The binder covers a patch of helices and loops on a STAS/SEC14 domain-containing protein from Maricaulis sp., where acidic side chains lie among exposed aromatic and aliphatic ones.

Target sequence: MPVKVELLEDGLFVSMICWGVLSRQETGWAHETVREHVVAANAIGILVDVRDTEITSTPAYSAEIVENFIFALERSLPIAFLPPLGWSEAHFERVWSLVPELDIWVEVFKAREAALDWLRIATEPSDRTPQSDRKKAAH

Starting minibinder, 70 residues: DEYLKLFNAAQLQAMLAAHMRDFNRLFGVEHLSPENGEIEPETEALRAQYRKRYKALVRALREQQALEAQ

Predicted starting complex, target first:
């Protein structure tokens, strides 16, 4: 299975890493596995790393997969995407233009650490900024 | 959208999850378009209806969660 699903940041985030070529069944398994990890850990953010995948399908098909992933979660959570490195800028722009505007926190990154930094910010509710973790503001 | 203000965050979360499950039942991985084909206009129109309701539910949920956190 060219998919690895793991917890990050003590269970705050679910990371899905894919590589090579995924079948429809493997894609379905990946989506379901992420959802299962989200539920089990009560995760609050998703990191999708598909930089090492080989995707030759049409942009419309890729956009359909992205939308299906979002809905497979059965929760509205921030999602950080690291798109395939093999895509040209034009191909990426075409795929992304076909992904619907869902008024959710879905952002695209080239670097994994930037995606993690964003997830940490995106998962902090403005009012729930931890009063018990007051030292955050001292950084 | 005003109708959704009648529900608490837990109810809205359940409604959202159910809506997303319905989307997956209709349009999920086992129902994907052909890899090099086009999405039929009727299918795309139905997906658009589901997206609209999804956005309404998410907005309502976020608003209610903020109120309940106060």
């Amino acid at each position: 299975m060219p998919v690895k699903v793991e917890l990050l940041e003590d269970g705050l985030f679910v990371s899905m890493i894919c590589w090579g070529v995924l079948s429809r069944q493997e894609t379905g398994w990946a989506h379901e596995t992420v959802r299962e990890h989200v539920v089990a850990a009560n995760a609050i953010g998703i990191l999708v790393d598909v930089r090492d995948t080989e995707i030759t399908s049409t942009p419309a098909y890729s956009a359909e997969i992205v939308e299906n992933f979002i809905f497979a979660l059965e929760r509205s959570l921030p999602i950080a995407f690291l798109p395939p490195l093999g895509w040209s800028e034009a191909h990426f722009e075409r795929v992304w233009s076909l992904v619907p505007e869902l008024d959710i926190w879905v952002e695209v990154f080239k670097a994994r650490e930037a995606a993690l930094d964003w997830l940490r910010i995106a998962t902090e509710p403005s009012d729930r900024t931890p009063q018990s973790d007051r030292k955050k503001a001292a950084h | 959208d005003e109708y959704l203000k009648l529900f608490n965050a837990a109810q809205l979360q359940a409604m959202l999850a159910a809506h997303m499950r319905d989307f997956n039942r209709l349009f999920g991985v086992e129902h994907l378009s052909p890899e090099n084909g086009e999405i039929e206009p009727e299918t795309e129109a139905l997906r658009a209806q589901y997206r609209k309701r999804y956005k309404a539910l998410v907005r309502a949920l976020r608003e209610q969660q903020a109120l309940e956190a106060q």

Binder helix 2 lies against target F71 and E74, the following loop runs past target R24, T58 and Y61, and helix 3 reaches from target E64 and E67 to L102 and D103. All structures and effects on binding here are computational predictions, not measurements. Each variant is made from the best design so far, called the reference, and every replacement is in the binder.

## Variant 1: E30L/H31I

In the binder's loop, E30 has no steady partner and H31 only grazes target E64. The bottom line on E30L/H31I is much poorer predicted binding. L30 settles against target R24, Y61, E64 and I65, and the I31 backbone hydrogen-bonds to E64. Binder V29 and L32 lose their packing against R24, so the new contacts may come at the expense of a better loop arrangement.

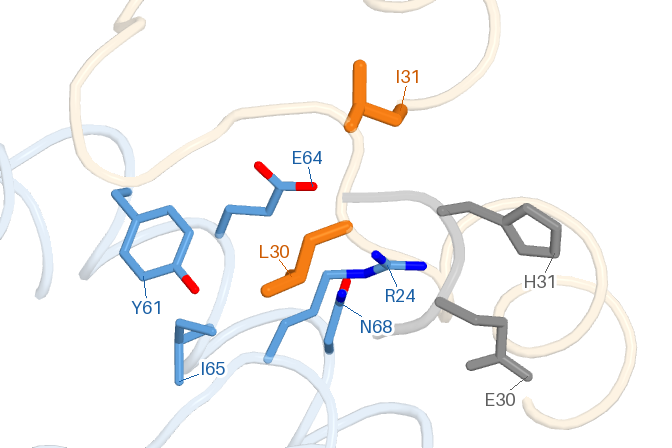
E30L/H31I near target R24, Y61, E64 and I65, with old side chains gray, new ones orange and target residues blue. Dashes in these pictures mark polar contacts in a single prediction; the discussion ignores those that don't recur across predictions.

## Variant 2: Q13Y

Q13, on helix 2, just reaches target R75. Set against the reference, Q13Y shows inferior predicted binding. The tyrosine merely brushes target R75 and S76, which probably cannot repay packing lost elsewhere, including that of binder Y54 against target I104.

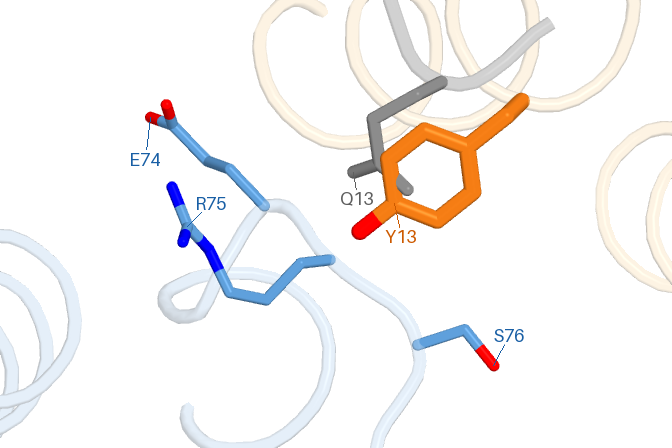
Q13Y beside target E74, R75 and S76.

## Variant 3: E30Q/K55A

Loop residue E30 lacks a stable contact, while K55 on helix 3 hydrogen-bonds to the backbone of target E101 and rests against L102 and D103. Computed binding strength for E30Q/K55A is higher than for the reference, and both replacements are carried forward.

Q30 skims target R24, and A55 retains only the L102 contact. Binder F23 gains packing with target N68, and binder R47 engages target E64 more closely. Better seating of these residues may explain the gain, but neither replacement can be credited alone.

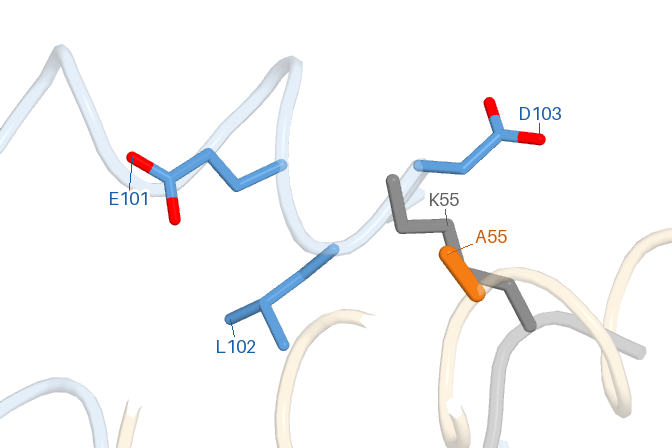
K55A beside target E101, L102 and D103.

## Variant 4: M20I/N36W

M20 on helix 2 lies against target F71, E74 and R75, and loop residue N36 lightly touches target T56, S57 and T58. The predicted affinity of M20I/N36W sinks far below that of the reference. No reliable bound arrangement emerges. Branched isoleucine may fit poorly where flexible methionine sits, or tryptophan may crowd the loop.

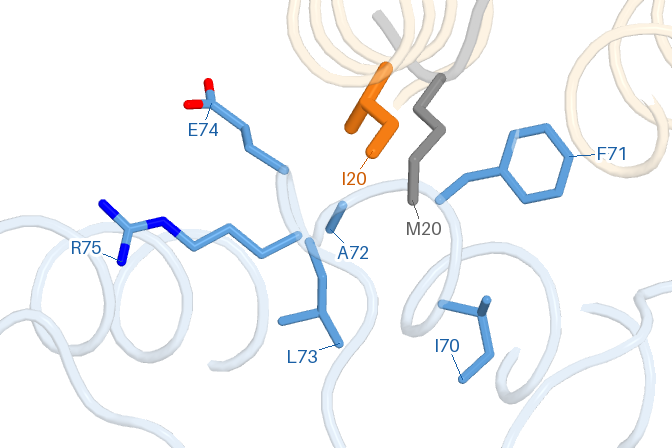
M20I with target residues I70 through R75.

## Variant 5: R47I/A55L

On helix 3, R47 forms salt bridges with target E64 and E67 and a hydrogen bond with N68, while A55 touches target L102. R47I/A55L is predicted to impair binding severely, and the binder cannot be placed with confidence. Isoleucine can make none of arginine's polar side-chain contacts, a plausible cause, although the leucine may contribute.

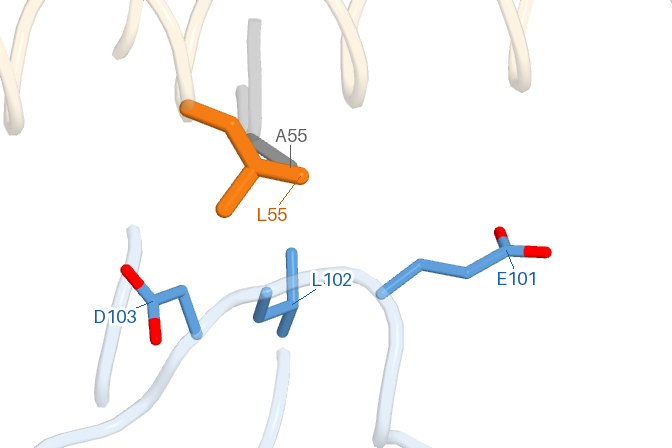
A55L near target E101, L102 and D103.

## Variant 6: R21F

R21 on helix 2 lies along target E74 and forms a salt bridge with it. Against the target, R21F is expected to perform far worse than the reference. Phenylalanine still packs against E74 but cannot pair with its charge, suggesting that packing alone is insufficient here.

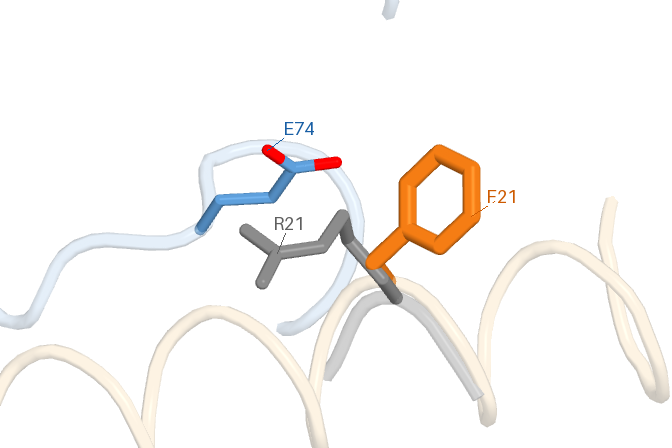
R21F beside target E74.

## Variant 7: M20Q/R51V

Binder M20 covers target F71, E74 and R75. R51 on helix 3 contacts target L98 and L102 and forms salt bridges with E67 and E101. For M20Q/R51V, the verdict is much poorer predicted binding, with no trustworthy pose. Either added polarity beside F71 or the loss of arginine's charge and reach could be responsible.

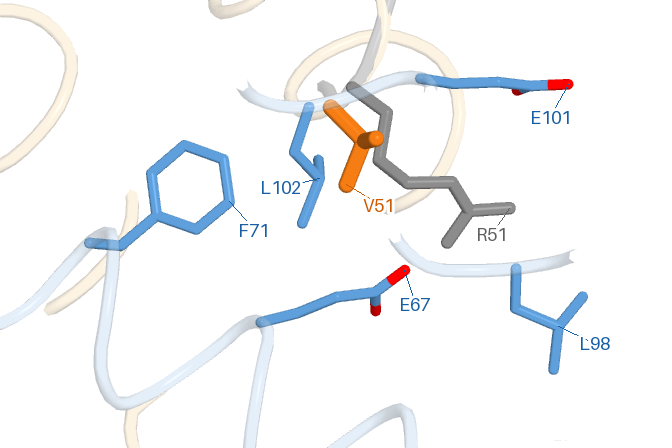
R51V among target E67, F71, L98, E101 and L102.

## Variant 8: E35D

Loop residue E35 hydrogen-bonds through its backbone to target T58 and leans on Y61. Compared with the reference, E35D comes out inferior in modelled binding. Aspartate keeps the Y61 contact and the bond between backbones but loses the other hydrogen bond to T58. Since the charge is unchanged, side-chain length probably matters.

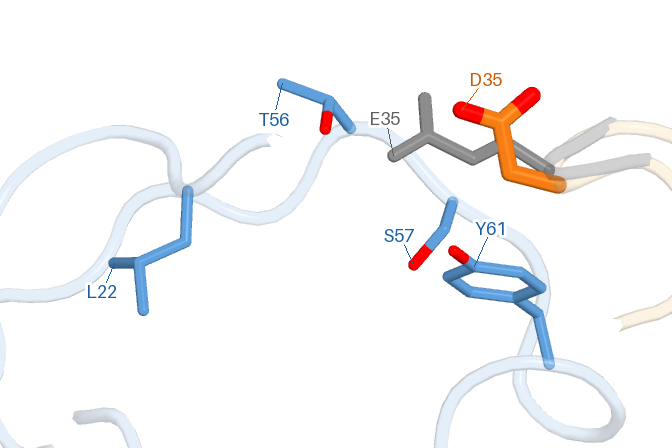
E35D near target L22, T56, S57 and Y61.

## Variant 9: N36H

Binder N36 sits at the fringe of target T56, S57 and T58. Predicted binding strength for N36H is lower than for the reference. Histidine packs against S57, but binder S33 loses its hydrogen bonds to target R24 and E64. The larger side chain apparently buys a local contact by unsettling another part of the loop.

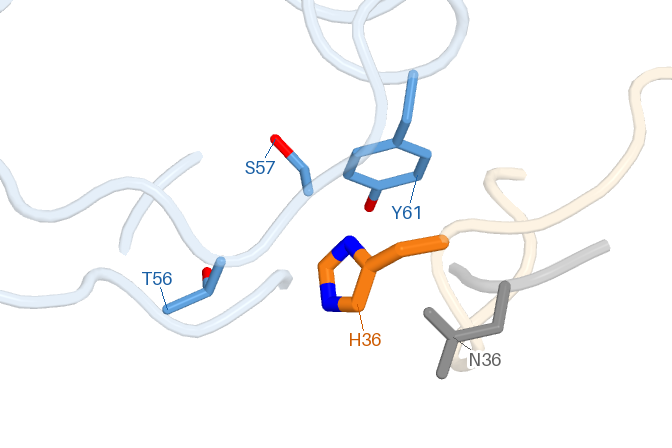
N36H near target T56, S57 and Y61.

## Variant 10: M20V/F23K

On helix 2, M20 meets target F71, E74 and R75, and F23 meets target E67, N68 and F71. The computed affinity of M20V/F23K falls below that of the reference. V20 no longer reaches R75, K23 hydrogen-bonds to N68, and the binder shifts. That movement may be the cost, since binder R21 loses its salt bridge to target E74 and binder N24 its hydrogen bond to F71.

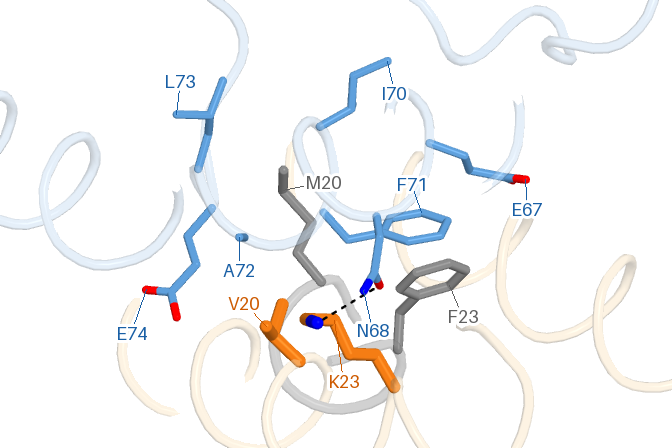
M20V/F23K facing target E67, N68, F71 and E74.

## Variant 11: I39P

Loop residue I39 rests against target E64. I39P is predicted to improve binding, and this variant becomes the reference. Proline packs against target A60 instead, and its ring may hold the loop in a shape suited to the target. The gain comes even though binder E44 now lies near the like charge of target E64.

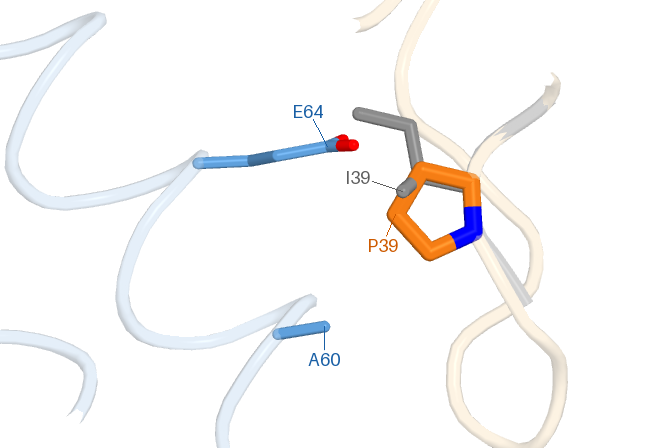
I39P near target A60 and E64.

## Variant 12: R51Y

Binder R51 pairs with target E67 and E101 while lying against L98 and L102. In the prediction, R51Y performs far worse than the reference and yields no dependable pose. This single replacement suggests that a neutral aromatic ring cannot stand in for a long cation between two glutamates.

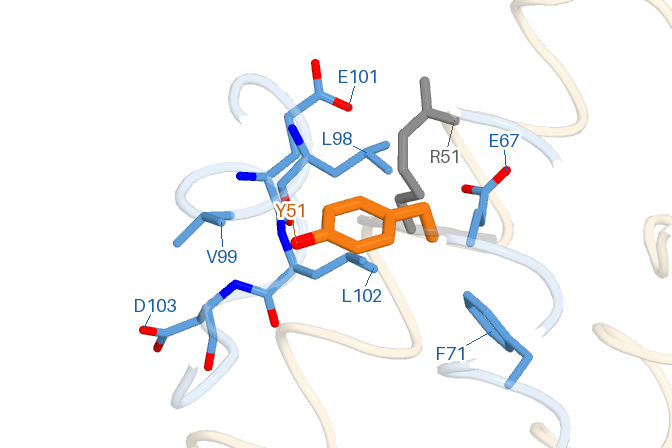
R51Y laid onto the earlier design's pose, near target E67, L98, E101 and L102.

## Variant 13: P34S/A55K

Loop residue P34 grazes target R24 and Y61, and A55 on helix 3 touches target L102. The upshot of P34S/A55K is much weaker predicted binding. S34 remains peripheral, and K55 packs against target E101 and L102 without forming a salt bridge. Binder F23, P39 and R47 each lose some packing. A looser loop, the restored lysine or both may be responsible.

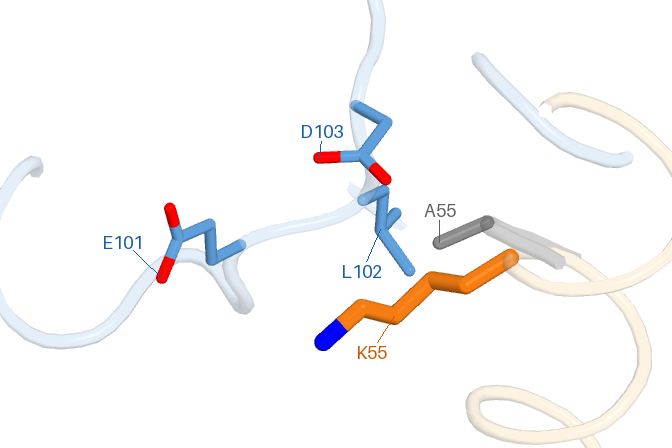
A55K beside target E101, L102 and D103.

## Variant 14: L16K

L16 on helix 2 makes only glancing contact with target S76. Next to the reference, L16K is far inferior in computed binding. Lysine gains a hydrogen bond to S76 and a salt bridge to target D103, but binder N24 loses its hold on target F71. New polar contacts at the edge seem a poor trade for that central one.

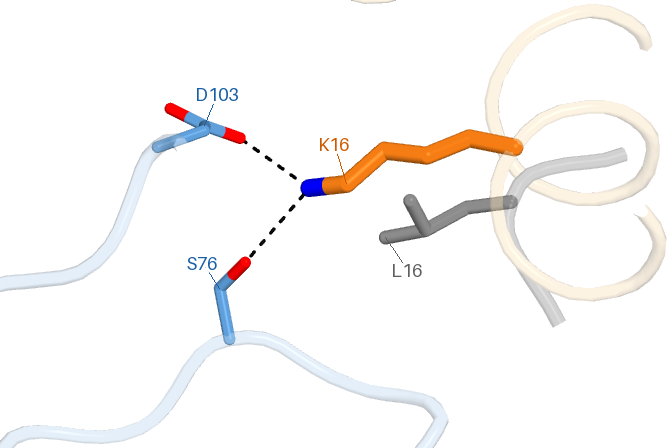
L16K with target S76 and D103.

## Variant 15: R47D

Binder R47 bridges target E64 and E67 and hydrogen-bonds to N68. Modelled binding strength for R47D is far lower than for the reference, and the binder's placement becomes uncertain. Aspartate probably both removes the attraction and repels the glutamates. As with the variant containing R47I, the result points to a need for arginine's charge and reach.

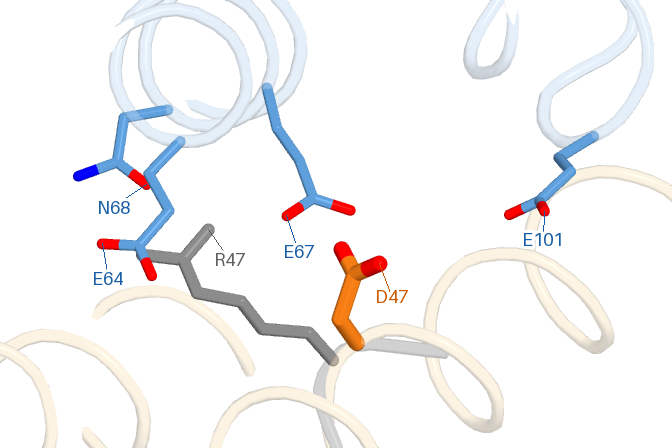
R47D laid onto the earlier design's pose, near target E64, E67, N68 and E101.

## Variant 16: L32I

Loop residue L32 nestles among target R24, Y61, E64 and I65, with a backbone hydrogen bond to R24. The predicted affinity of L32I drops far below that of the reference. Isoleucine keeps all these contacts and adds target N68, so the contacts do not explain the loss. Branching nearer the backbone might strain the loop.

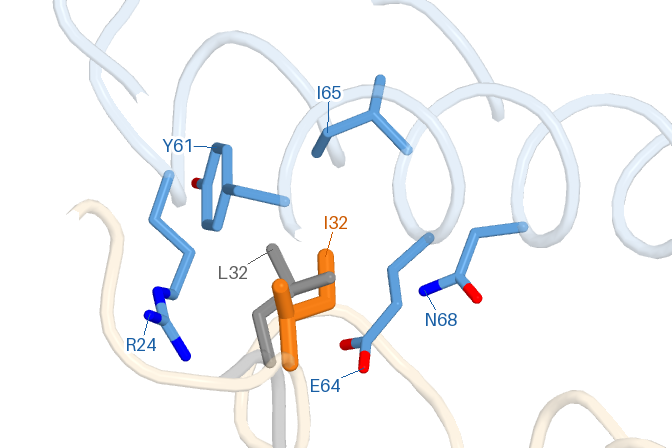
L32I among target R24, Y61, E64, I65 and N68.

## Variant 17: G37A

Loop residue G37 lightly touches target T58. G37A appears to leave predicted binding about the same, and the reference is kept. Alanine's contact with T58 is equally faint. A salt bridge forms between binder E38 and target R94 without an evident net benefit.

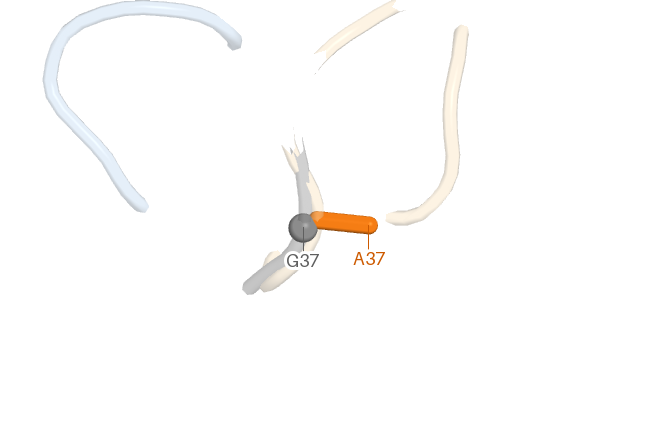
G37A, with no target residue close enough to be drawn.

## Variant 18: N36D/Y54F

Loop residue N36 brushes target T56, S57 and T58, while Y54 on helix 3 sits against target I70, F71 and L102. N36D/Y54F is predicted to perform better than the reference, and both replacements are kept.

F54 contacts target F71, L102 and I104, a nonpolar setting that may favor a ring without a hydroxyl. D36 only grazes T58, but the backbone of binder G37 now hydrogen-bonds to that residue, and binder E38 pairs with target R94. That pair also forms with G37A, so it is unlikely to explain the gain alone. The two replacements' contributions cannot be separated.

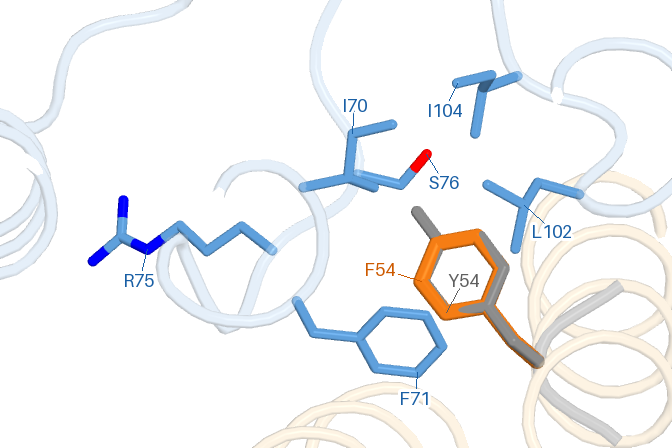
Y54F among target I70, F71, L102 and I104.

## The resulting design

The best design carries E30Q/N36D/I39P/Y54F/K55A, and its predicted binding is far better than that of the start, with a confidently modelled interface.

Final sequence: DEYLKLFNAAQLQAMLAAHMRDFNRLFGVQHLSPEDGEPEPETEALRAQYRKRFAALVRALREQQALEAQ

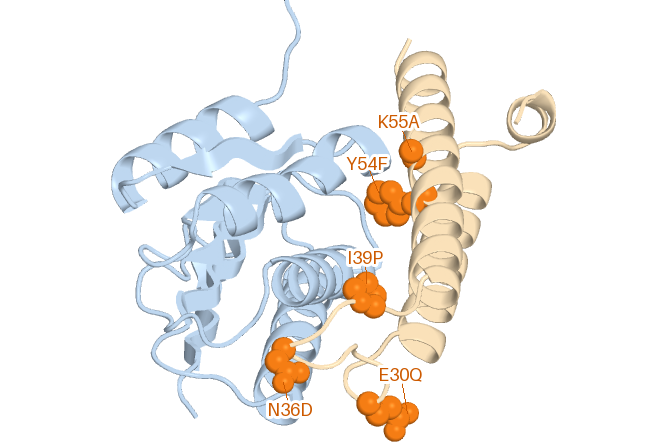
The final complex, with the target pale blue, the binder pale orange and side chains that differ from the start as orange spheres.

## What this target wants

The predictions favor long, positive side chains facing the target's glutamates: binder R21 at E74, R47 at E64 and E67, and R51 at E67 and E101. Around target F71, they favor nonpolar packing from binder M20, F23 and F54, together with the hydrogen bond from N24, although none of these is varied alone.

In the binder's loop, the preferred residues are leucine at 32, glutamate at 35 and proline at 39, with the hydrogen bonds to target R24, T58 and E64 intact. Binder Q30, D36 and the small A55 are supported only as parts of paired replacements.

The predictions argue against removing the three arginines, putting bulky rings at 13 or 36, or assuming that a similar side chain is safe in the loop. They also disfavor new peripheral contacts, such as those of lysine at 16, that come with the loss of established ones.